# Variants of a nanobody against gamma-glutamylcyclotransferase

The target is gamma-glutamylcyclotransferase from Paraburkholderia.

Target sequence: MTLTTRPDHFLYFAYGSNMCVGRLSAPERAPSTAVICSAYVAGRRLTFDKTSKDGSAKCDCEYTGNATDRVYGVVFEIHGSDKAALDRAEGKGYGYDALDIEVTAPTGPAVMLTYIATNKKAGLRPYDWYKQHVLDGASAANLPGDYISMIAAVESIPDSDDVRSARENAIRC

Starting nanobody, numbered sequentially rather than by an antibody scheme: QLQLVESGGGLVQAGGSMRLSCAASRNIRRYVMGWHRQAPGKQRELVAKIEFRAIVYADSVKGRFTISRDNTKNTVYLQMNSLKVEDTAVYYCAAAEPYSEEPYWGQGTQVTVSS

Backbone model:
């Protein structure tokens, strides 16, 4: 069976903090979110070097061209009415662009929305709460253990904004 | 660790229906759950699998078989309709982490379809 959508819905491949369903399904993001399956993109590598306004690194799905490189993630189905809010939350045009990408899912290859970094900087580190959202999302989808270990090994830093840190740490994945 | 117990197999006439159940010893929400079958002298083959909402069927059973799961009961089902003699096999429940090559297997249940 190929991946299909309900009417007026689209598929979205998330590989960063949006794998955390509690974050993605928030009212201000994509409350219509439904989990479809895990998937991966070949020829790409997960990096933590996309710039953000808070000074920390966010995830990118970086092209490498090496067939053995994979970015694992989660396929979501989302109602079209949430697209504008999702784009806004992802900072479309301000460090990420939306594009279609081919993923490998249980039903075979499928093309769907993802967000790719357009603004990157070496030497940045993610905040601890951001890395934890990526880890929690990956664990909830039961992504490969060695992939999760690789994410866990990424150096992260505490967020000095106590209010933001508390808010983000309260999100359940 | 994860234990799988199949039930519901038996003898059925061609054209008939049968439902298999697979009870898991713990939560199955995150696993890829599946049914495989092995006929005498044949290799074990995938019949159906389910991960969250994504479902895959073997071509030979599409339209006749339906896989479903109840995560609150840690149980996976295979509804088999319009059974054919060719469906005669031992049916195994399987559970795997995504992209794992090492599934957990049940002991199997015999399904025999007589003409």
């Amino acid at each position: 069976m190929t991946l299909t959508t309900r009417p007026d819905h689209f598929l979205y491949f998330a590989y960063g903090s949006n794998m955390c369903v509690g974050r993605l399904s928030a009212p201000e993001r994509a409350p219509s979110t439904a989990v479809i399956c895990s998937a991966y993109v070949a020829g790409r590598r997960l990096t933590f070097d996309k710039t953000s306004k808070d000074g920390s690194a966010k995830c990118d799905c970086e092209y490498t061209g090496n067939a053995t490189d994979r970015v694992y993630g989660v396929v979501f189905e989302i109602h079209g009415s949430d697209k504008a809010a999702l784009d806004r939350a992802e900072g479309k045009g301000y460090g990420y662009d939306a594009l279609d990408i081919e993923v490998t899912a249980p039903t075979g290859p499928a093309v769907m929305l993802t967000y790719i970094a357009t603004n990157k900087k070496a030497g940045l580190r993610p905040y601890d709460w951001y890395k934890q959202h990526v880890l929690d999302g990956a664990s909830a989808a039961n992504l490969p253990g060695d992939y999760i270990s690789m994410i866990a090994a990424v150096e992260s830093i505490p967020d000095s904004d106590d209010v933001r840190s508390a808010r983000e740490n309260a999100i359940r994945c | 660790q994860l234990q799988l117990v199949e039930s519901g197999g038996g003898l059925v006439q061609a054209g008939g229906s049968m439902r298999l159940s697979c009870a898991a010893s713990r939560n199955i929400r995150r696993y890829v759950m599946g049914w495989h079958r092995q006929a005498p002298g044949k290799q074990r083959e995938l019949v159906a699998k389910i991960e969250f909402r994504a479902i895959v069927y073997a071509d030979s059973v599409k339209g006749r078989f339906t896989i479903s799961r109840d995560n609150t009961k840690n149980t996976v089902y295979l509804q088999m309709n319009s059974l054919k003699v060719e469906d005669t096999a031992v049916y195994y429940c399987a559970a795997a982490e995504p992209y794992s090559e090492e599934p957990y297997w049940g002991q199997g249940t015999q399904v025999t379809v007589s003409s």

All structures and outcomes here are computed predictions, untested by experiment.

## 1. R53F in CDR2

With R53F, the binder likely ranks far below the starting design, which remains the incumbent, the best design so far. The binder's Arg53 lies against target Ala34 and Ile36 and forms a backbone-to-backbone hydrogen bond with Ile36. With phenylalanine, the complex cannot be modelled reliably. A rigid ring may be a poor substitute for a flexible, charged chain beside this target strand.

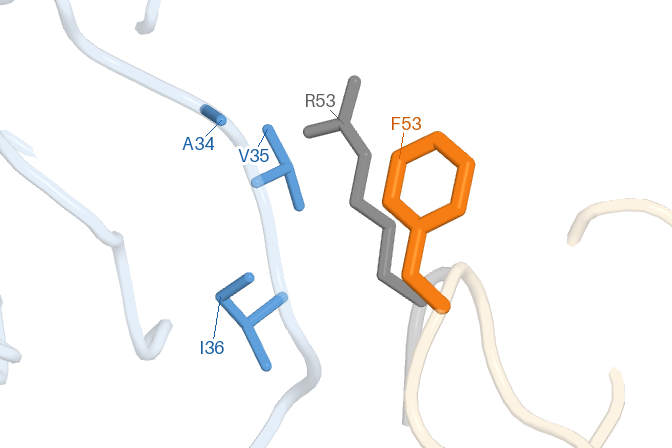
R53F beside target Ala34, Val35 and Ile36, with the old side chain in gray, the new one in orange and target residues in blue. Only one of the repeated predictions is pictured each time, with dashes for its possible hydrogen bonds; a bond that most other predictions lack is treated as absent in the text.

## 2. Y99F in CDR3

With the incumbent as the baseline, Y99F raises predicted affinity for the target. The binder's Tyr99 rests against target Ser38, Ala39, Tyr40, Tyr72 and Pro144, and hydrogen-bonds to Ser38 and the backbone of Ala39. Phenylalanine gives up those bonds but keeps the same neighbours, while binder Pro98 gains contact with target Ser38.

Burying a hydroxyl means stripping water from it, and in this largely nonpolar patch its hydrogen bonds may not repay that cost. Y99F is carried forward.

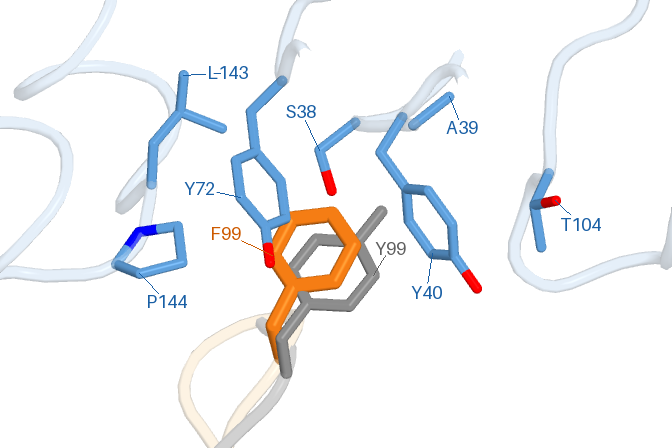
Y99F among target Ser38, Ala39, Tyr40, Tyr72 and Pro144.

## 3. E51M in CDR2

For E51M, predicted binding deteriorates sharply relative to the incumbent. The binder's Glu51 contacts target Cys37 and Ser38, hydrogen-bonding to both the side chain and the backbone of the serine. Methionine keeps the contacts and reaches target Pro106, but the hydrogen bonds disappear, and binder Pro98 loses touch with Ser38. Added nonpolar contact apparently cannot replace a well-placed carboxylate, so Glu51 stays.

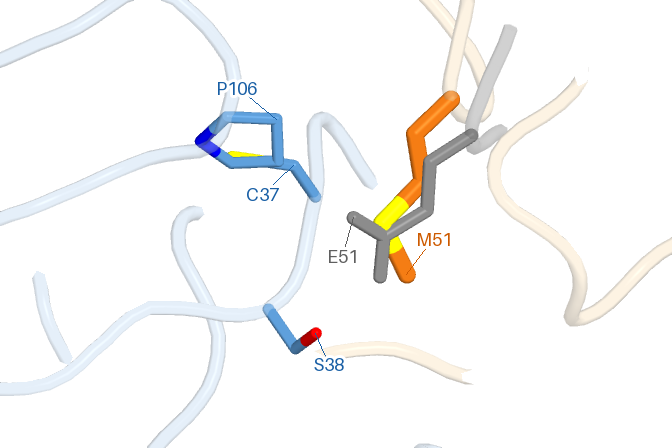
E51M beside target Cys37, Ser38 and Pro106.

## 4. P98S in CDR3

Against the incumbent, P98S is predicted to bind much more weakly. The binder's Pro98 touches target Ser38 and Asn142, whereas the serine design has no dependable placement on the target. Proline supplies a compact nonpolar surface and restricts the backbone, which may help present the neighbouring Phe99. Serine does neither, and the edit is dropped.

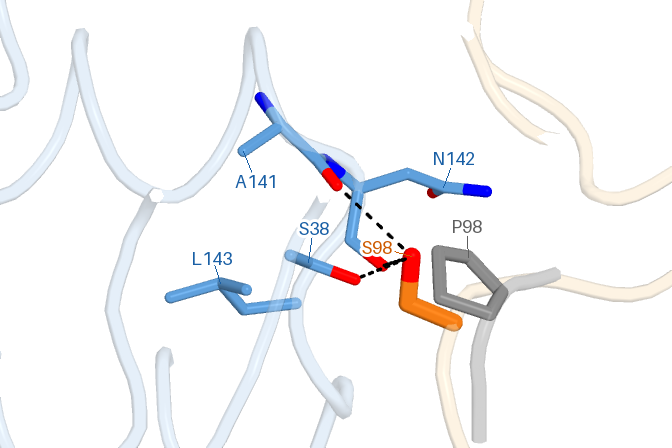
P98S with target Ser38, Ala141, Asn142 and Leu143.

## 5. E51I in CDR2

E51I is predicted to be highly detrimental to binding, relative to the incumbent. No trustworthy complex emerges, so the new contacts are unknown. Isoleucine's side chain cannot reproduce the hydrogen bonds from binder Glu51 to target Ser38, and its branch near the backbone may also fit poorly. Glutamate is retained.

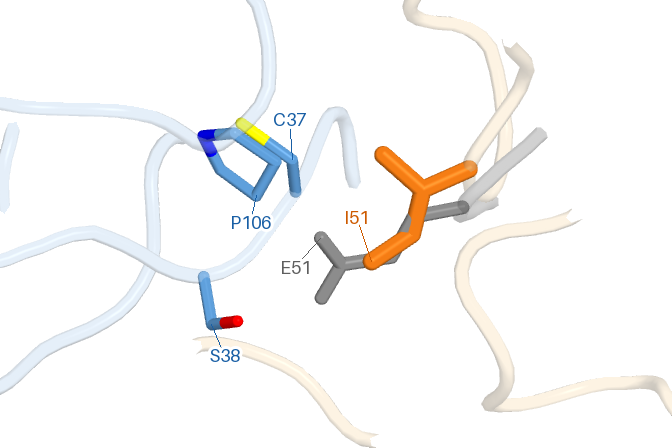
E51I near target Cys37, Ser38 and Pro106.

## 6. R30Q in CDR1

With R30Q, the design is expected to rank above the incumbent as a binder. In the incumbent, binder Arg30 lies against target Ala140 and Asn142, and its backbone hydrogen-bonds to Asn142. Glutamine preserves these interactions and adds hydrogen bonds to the backbone of target Ser139 and Ala140.

These residues end a helix, where backbone groups often lack partners, and a neutral amide plausibly suits them. The gain comes although binder Phe52 loses contact with target Ile36, and binder Pro98 with target Ser38. R30Q joins Y99F in the incumbent.

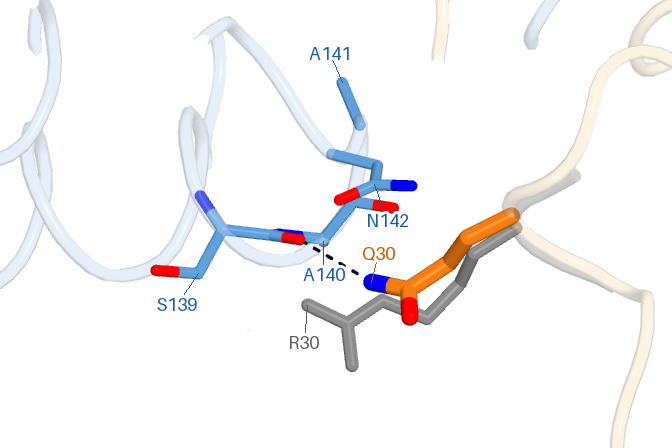
R30Q beside target Ser139, Ala140, Ala141 and Asn142.

## 7. E97R in CDR3

E97R keeps predicted affinity at about the incumbent's baseline. The binder's Glu97 rests on target Asn142. Arginine keeps that contact and adds hydrogen bonds to Asn142 and the backbone of target Leu143, without evident benefit. Tolerance of a charge reversal suggests that the sign of the charge matters little here. The edit is not adopted.

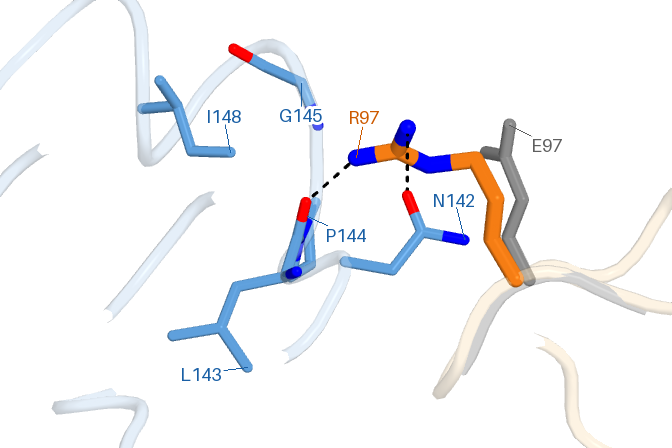
E97R with target Asn142, Leu143, Pro144, Gly145 and Ile148.

## 8. E97Y in CDR3

For E97Y, computed binding deteriorates relative to the incumbent. Tyrosine touches target Asn142 as glutamate does, but other contacts shift. Binder Phe52 and Pro98 regain target Ile36 and Ser38, respectively, and binder Arg53 forms a salt bridge with target Glu77.

Meanwhile, binder Gln30 loses its hydrogen bond to the target's Ser139 backbone and its packing against Asn142. The bulky ring may disturb CDR1 where both loops meet the same target residue. Glu97 stays.

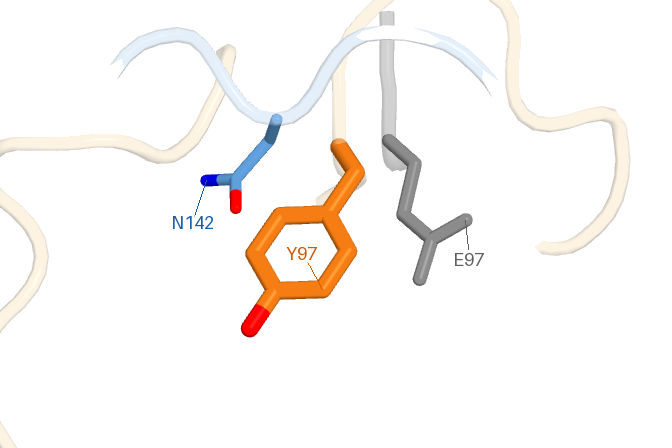
E97Y beside target Asn142.

## 9. I55S in CDR2

I55S and the incumbent are roughly equivalent in predicted binding. Whether isoleucine or serine, binder residue 55 only grazes target Thr107. Binder Phe52 gains contact with target Ile36 and Cys37, to no clear effect. Since a small polar residue can replace a larger hydrophobic one, this side chain probably contributes little to the interface. The incumbent keeps Ile55.

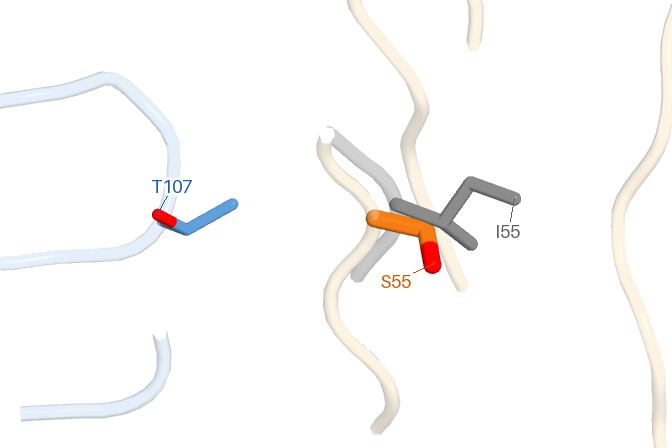
I55S near target Thr107.

## 10. E51W in CDR2

Relative to the incumbent, E51W is expected to be severely detrimental to binding. The tryptophan design cannot be positioned on the target with confidence. It removes the carboxylate that engages target Ser38 and introduces a large ring. Because methionine and isoleucine also fare badly, lost hydrogen bonding is a likelier common cause than bulk alone. The edit is discarded.

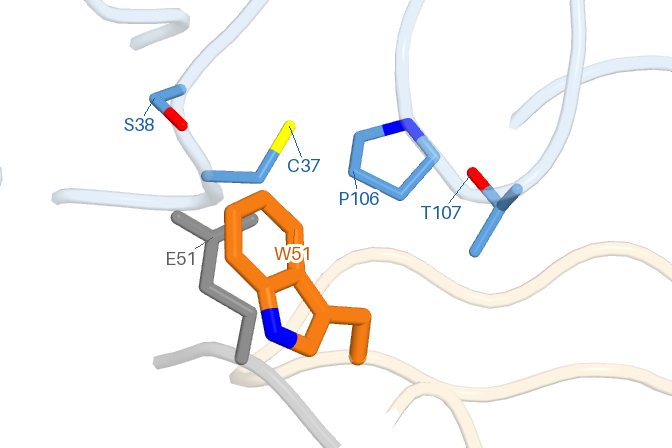
E51W with target Cys37, Ser38, Pro106 and Thr107.

## 11. P98D in CDR3

With P98D, the binder likely ranks far below the incumbent. The binder's Pro98 contacts target Asn142, while aspartate yields no reliable bound structure. Like serine, it removes proline's ring and backbone restraint, and its charge may be costly to bury as well. Pro98 is kept.

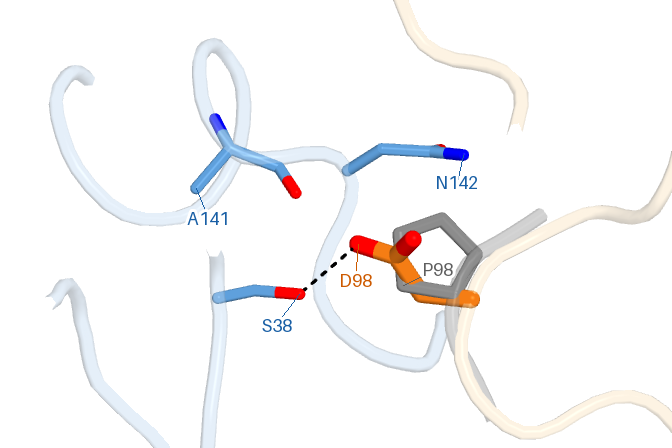
P98D beside target Ser38, Ala141 and Asn142.

## 12. Q30N in CDR1

Taking the incumbent as the baseline, Q30N raises modelled affinity. Asparagine keeps glutamine's hydrogen bond to the backbone of target Ala140, its contact with target Asn142, and the bond from its own backbone to Asn142. It gives up the bond to the target's Ser139 backbone and the packing against Ala140.

The contacts alone do not explain the gain, though a shorter amide may sacrifice less freedom of motion on binding. The edit is carried forward, making the incumbent R30N+Y99F relative to the start.

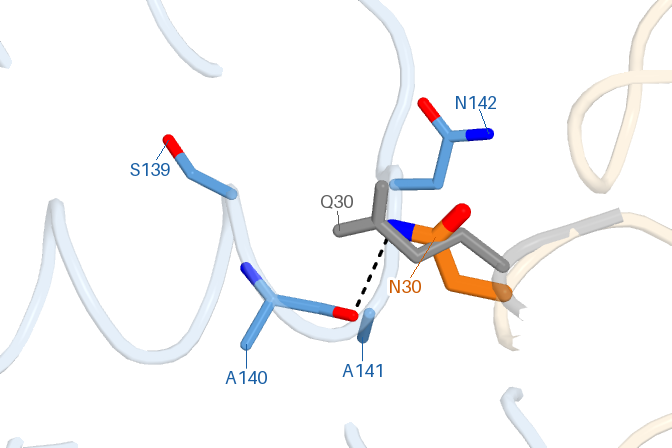
Q30N beside target Ser139, Ala140, Ala141 and Asn142.

## 13. R53F in CDR2, on the R30N+Y99F background

For R53F, predicted binding deteriorates greatly relative to this incumbent. The binder's Arg53 lies along target Ala34 and Ile36, but also near the like charge of target Arg6. Phenylalanine removes that potential repulsion and keeps the backbone hydrogen bond with Ile36, yet loses the packing on Ala34 and Ile36. The fit of arginine's long chain seems to outweigh any electrostatic penalty, and it is retained.

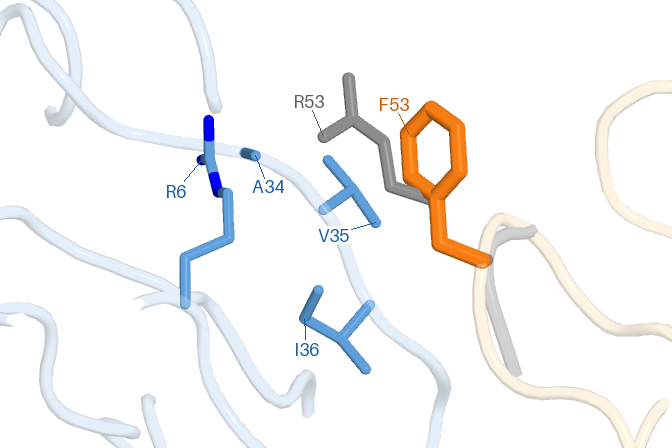
R53F with target Arg6, Ala34, Val35 and Ile36.

## 14. P98L in CDR3

Compared with the incumbent, P98L is computed to bind far more weakly. Proline here touches target Ser38 and Asn142, and the leucine complex is too uncertain to interpret. A hydrophobic replacement thus fares as poorly as a polar or charged one, which points to proline's shape or backbone restraint as the property that matters. The edit is set aside.

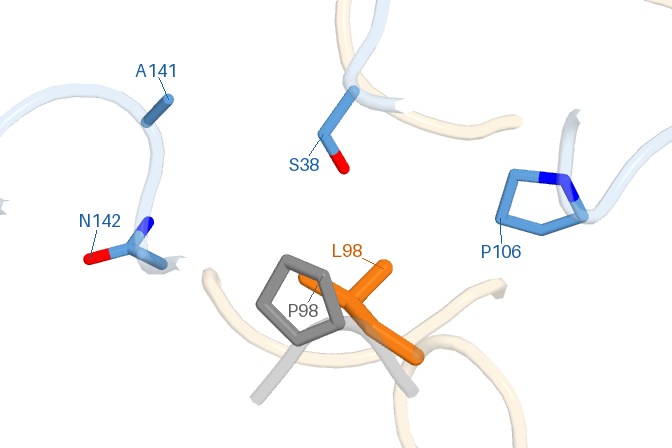
P98L among target Ser38, Pro106, Ala141 and Asn142.

## 15. F52W in CDR2

F52W is predicted to be about neutral for binding, relative to the incumbent. The binder's Phe52 covers target Val35 and Ile36, and tryptophan extends that contact to Cys37. This stretch of strand appears to accept either aromatic ring without rewarding the extra surface. Phe52 stays.

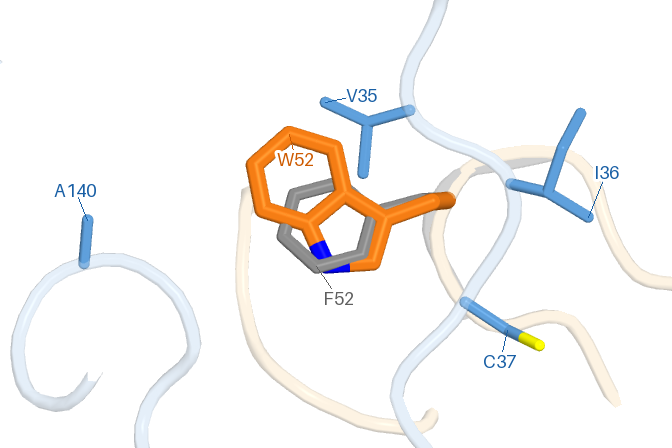
F52W beside target Val35, Ile36, Cys37 and Ala140.

## 16. R53Y in CDR2

With R53Y, the design is expected to rank far below the incumbent as a binder. Tyrosine preserves the backbone hydrogen bond with target Ile36 but loses arginine's packing against Ala34 and Ile36. A new contact between binder Glu51 and target Pro106 does not compensate. The resemblance to phenylalanine suggests that a ring is ill suited here, with or without a hydroxyl. Arg53 remains.

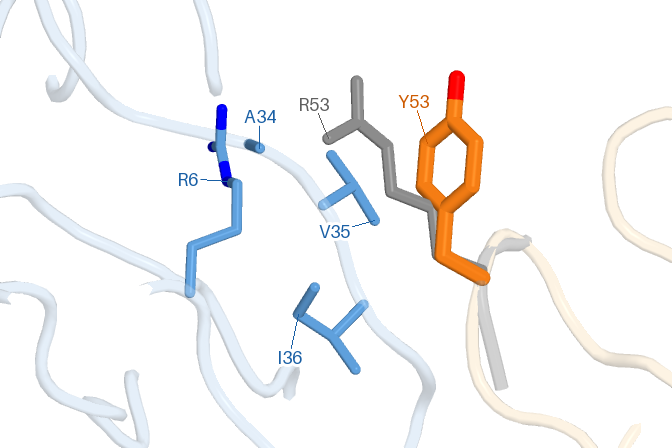
R53Y with target Arg6, Ala34, Val35 and Ile36.

## 17. E97L in CDR3

From the incumbent's baseline, E97L greatly lowers predicted affinity. Leucine still touches target Asn142, but binder Asn30 no longer packs against that residue. A salt bridge appears between binder Arg53 and target Glu77 without rescuing the design.

As with tyrosine, a more hydrophobic residue at binder position 97 may unsettle the neighbouring CDR1 contact, although this small change hardly explains so large a loss. The edit is not kept.

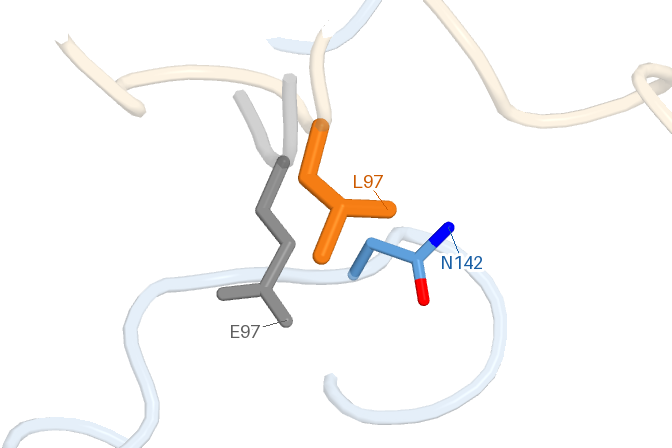
E97L beside target Asn142.

## The resulting design

The best design overall is R30N+Y99F. It ranks far above the start in predicted binding, and its interface is modelled with confidence.

Final sequence: QLQLVESGGGLVQAGGSMRLSCAASRNIRNYVMGWHRQAPGKQRELVAKIEFRAIVYADSVKGRFTISRDNTKNTVYLQMNSLKVEDTAVYYCAAAEPFSEEPYWGQGTQVTVSS

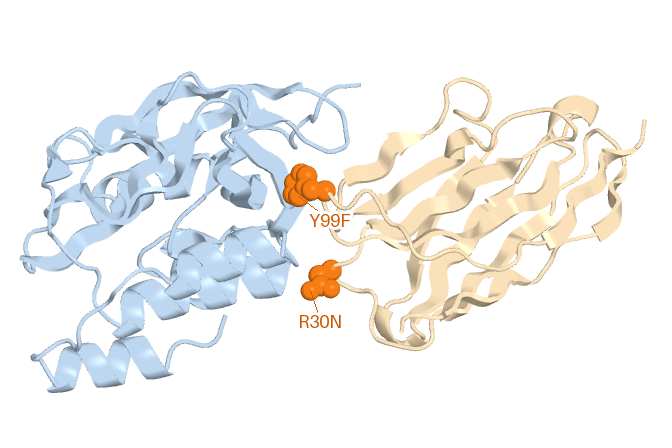
The whole final complex, with the target in pale blue, the binder in pale orange and the side chains changed by R30N+Y99F as orange spheres.

## What this target wants from a binder

Along the target strand from Ala34 to Ser38, the predictions favor a CDR2 that combines hydrogen bonding with close packing. Binder Glu51 supplies a carboxylate for target Ser38, position 52 takes phenylalanine or tryptophan, and Arg53 lies along target Ala34 and Ile36. The backbones of binder Arg53 and Ala54 pair with target Ile36, and binder Val56 touches target Thr107, though positions 54 and 56 are not varied here.

In CDR3, they favor Pro98 followed by Phe99, whose plain aromatic ring meets the patch around target Tyr40, Tyr72 and Pro144. Binder position 97 does best with a flexible charged residue, either glutamate or arginine. In CDR1, they favor a neutral amide at position 30, asparagine over glutamine, facing the helix end at target Ala140 and the adjoining Asn142. Binder position 55 appears permissive.

The predictions disfavor hydrophobic replacements for binder Glu51, aromatic rings at 53, tyrosine or leucine at 97, and every replacement tried for Pro98. They also give no reason to pursue extra contacts for their own sake: both edits in the best design make a side chain smaller.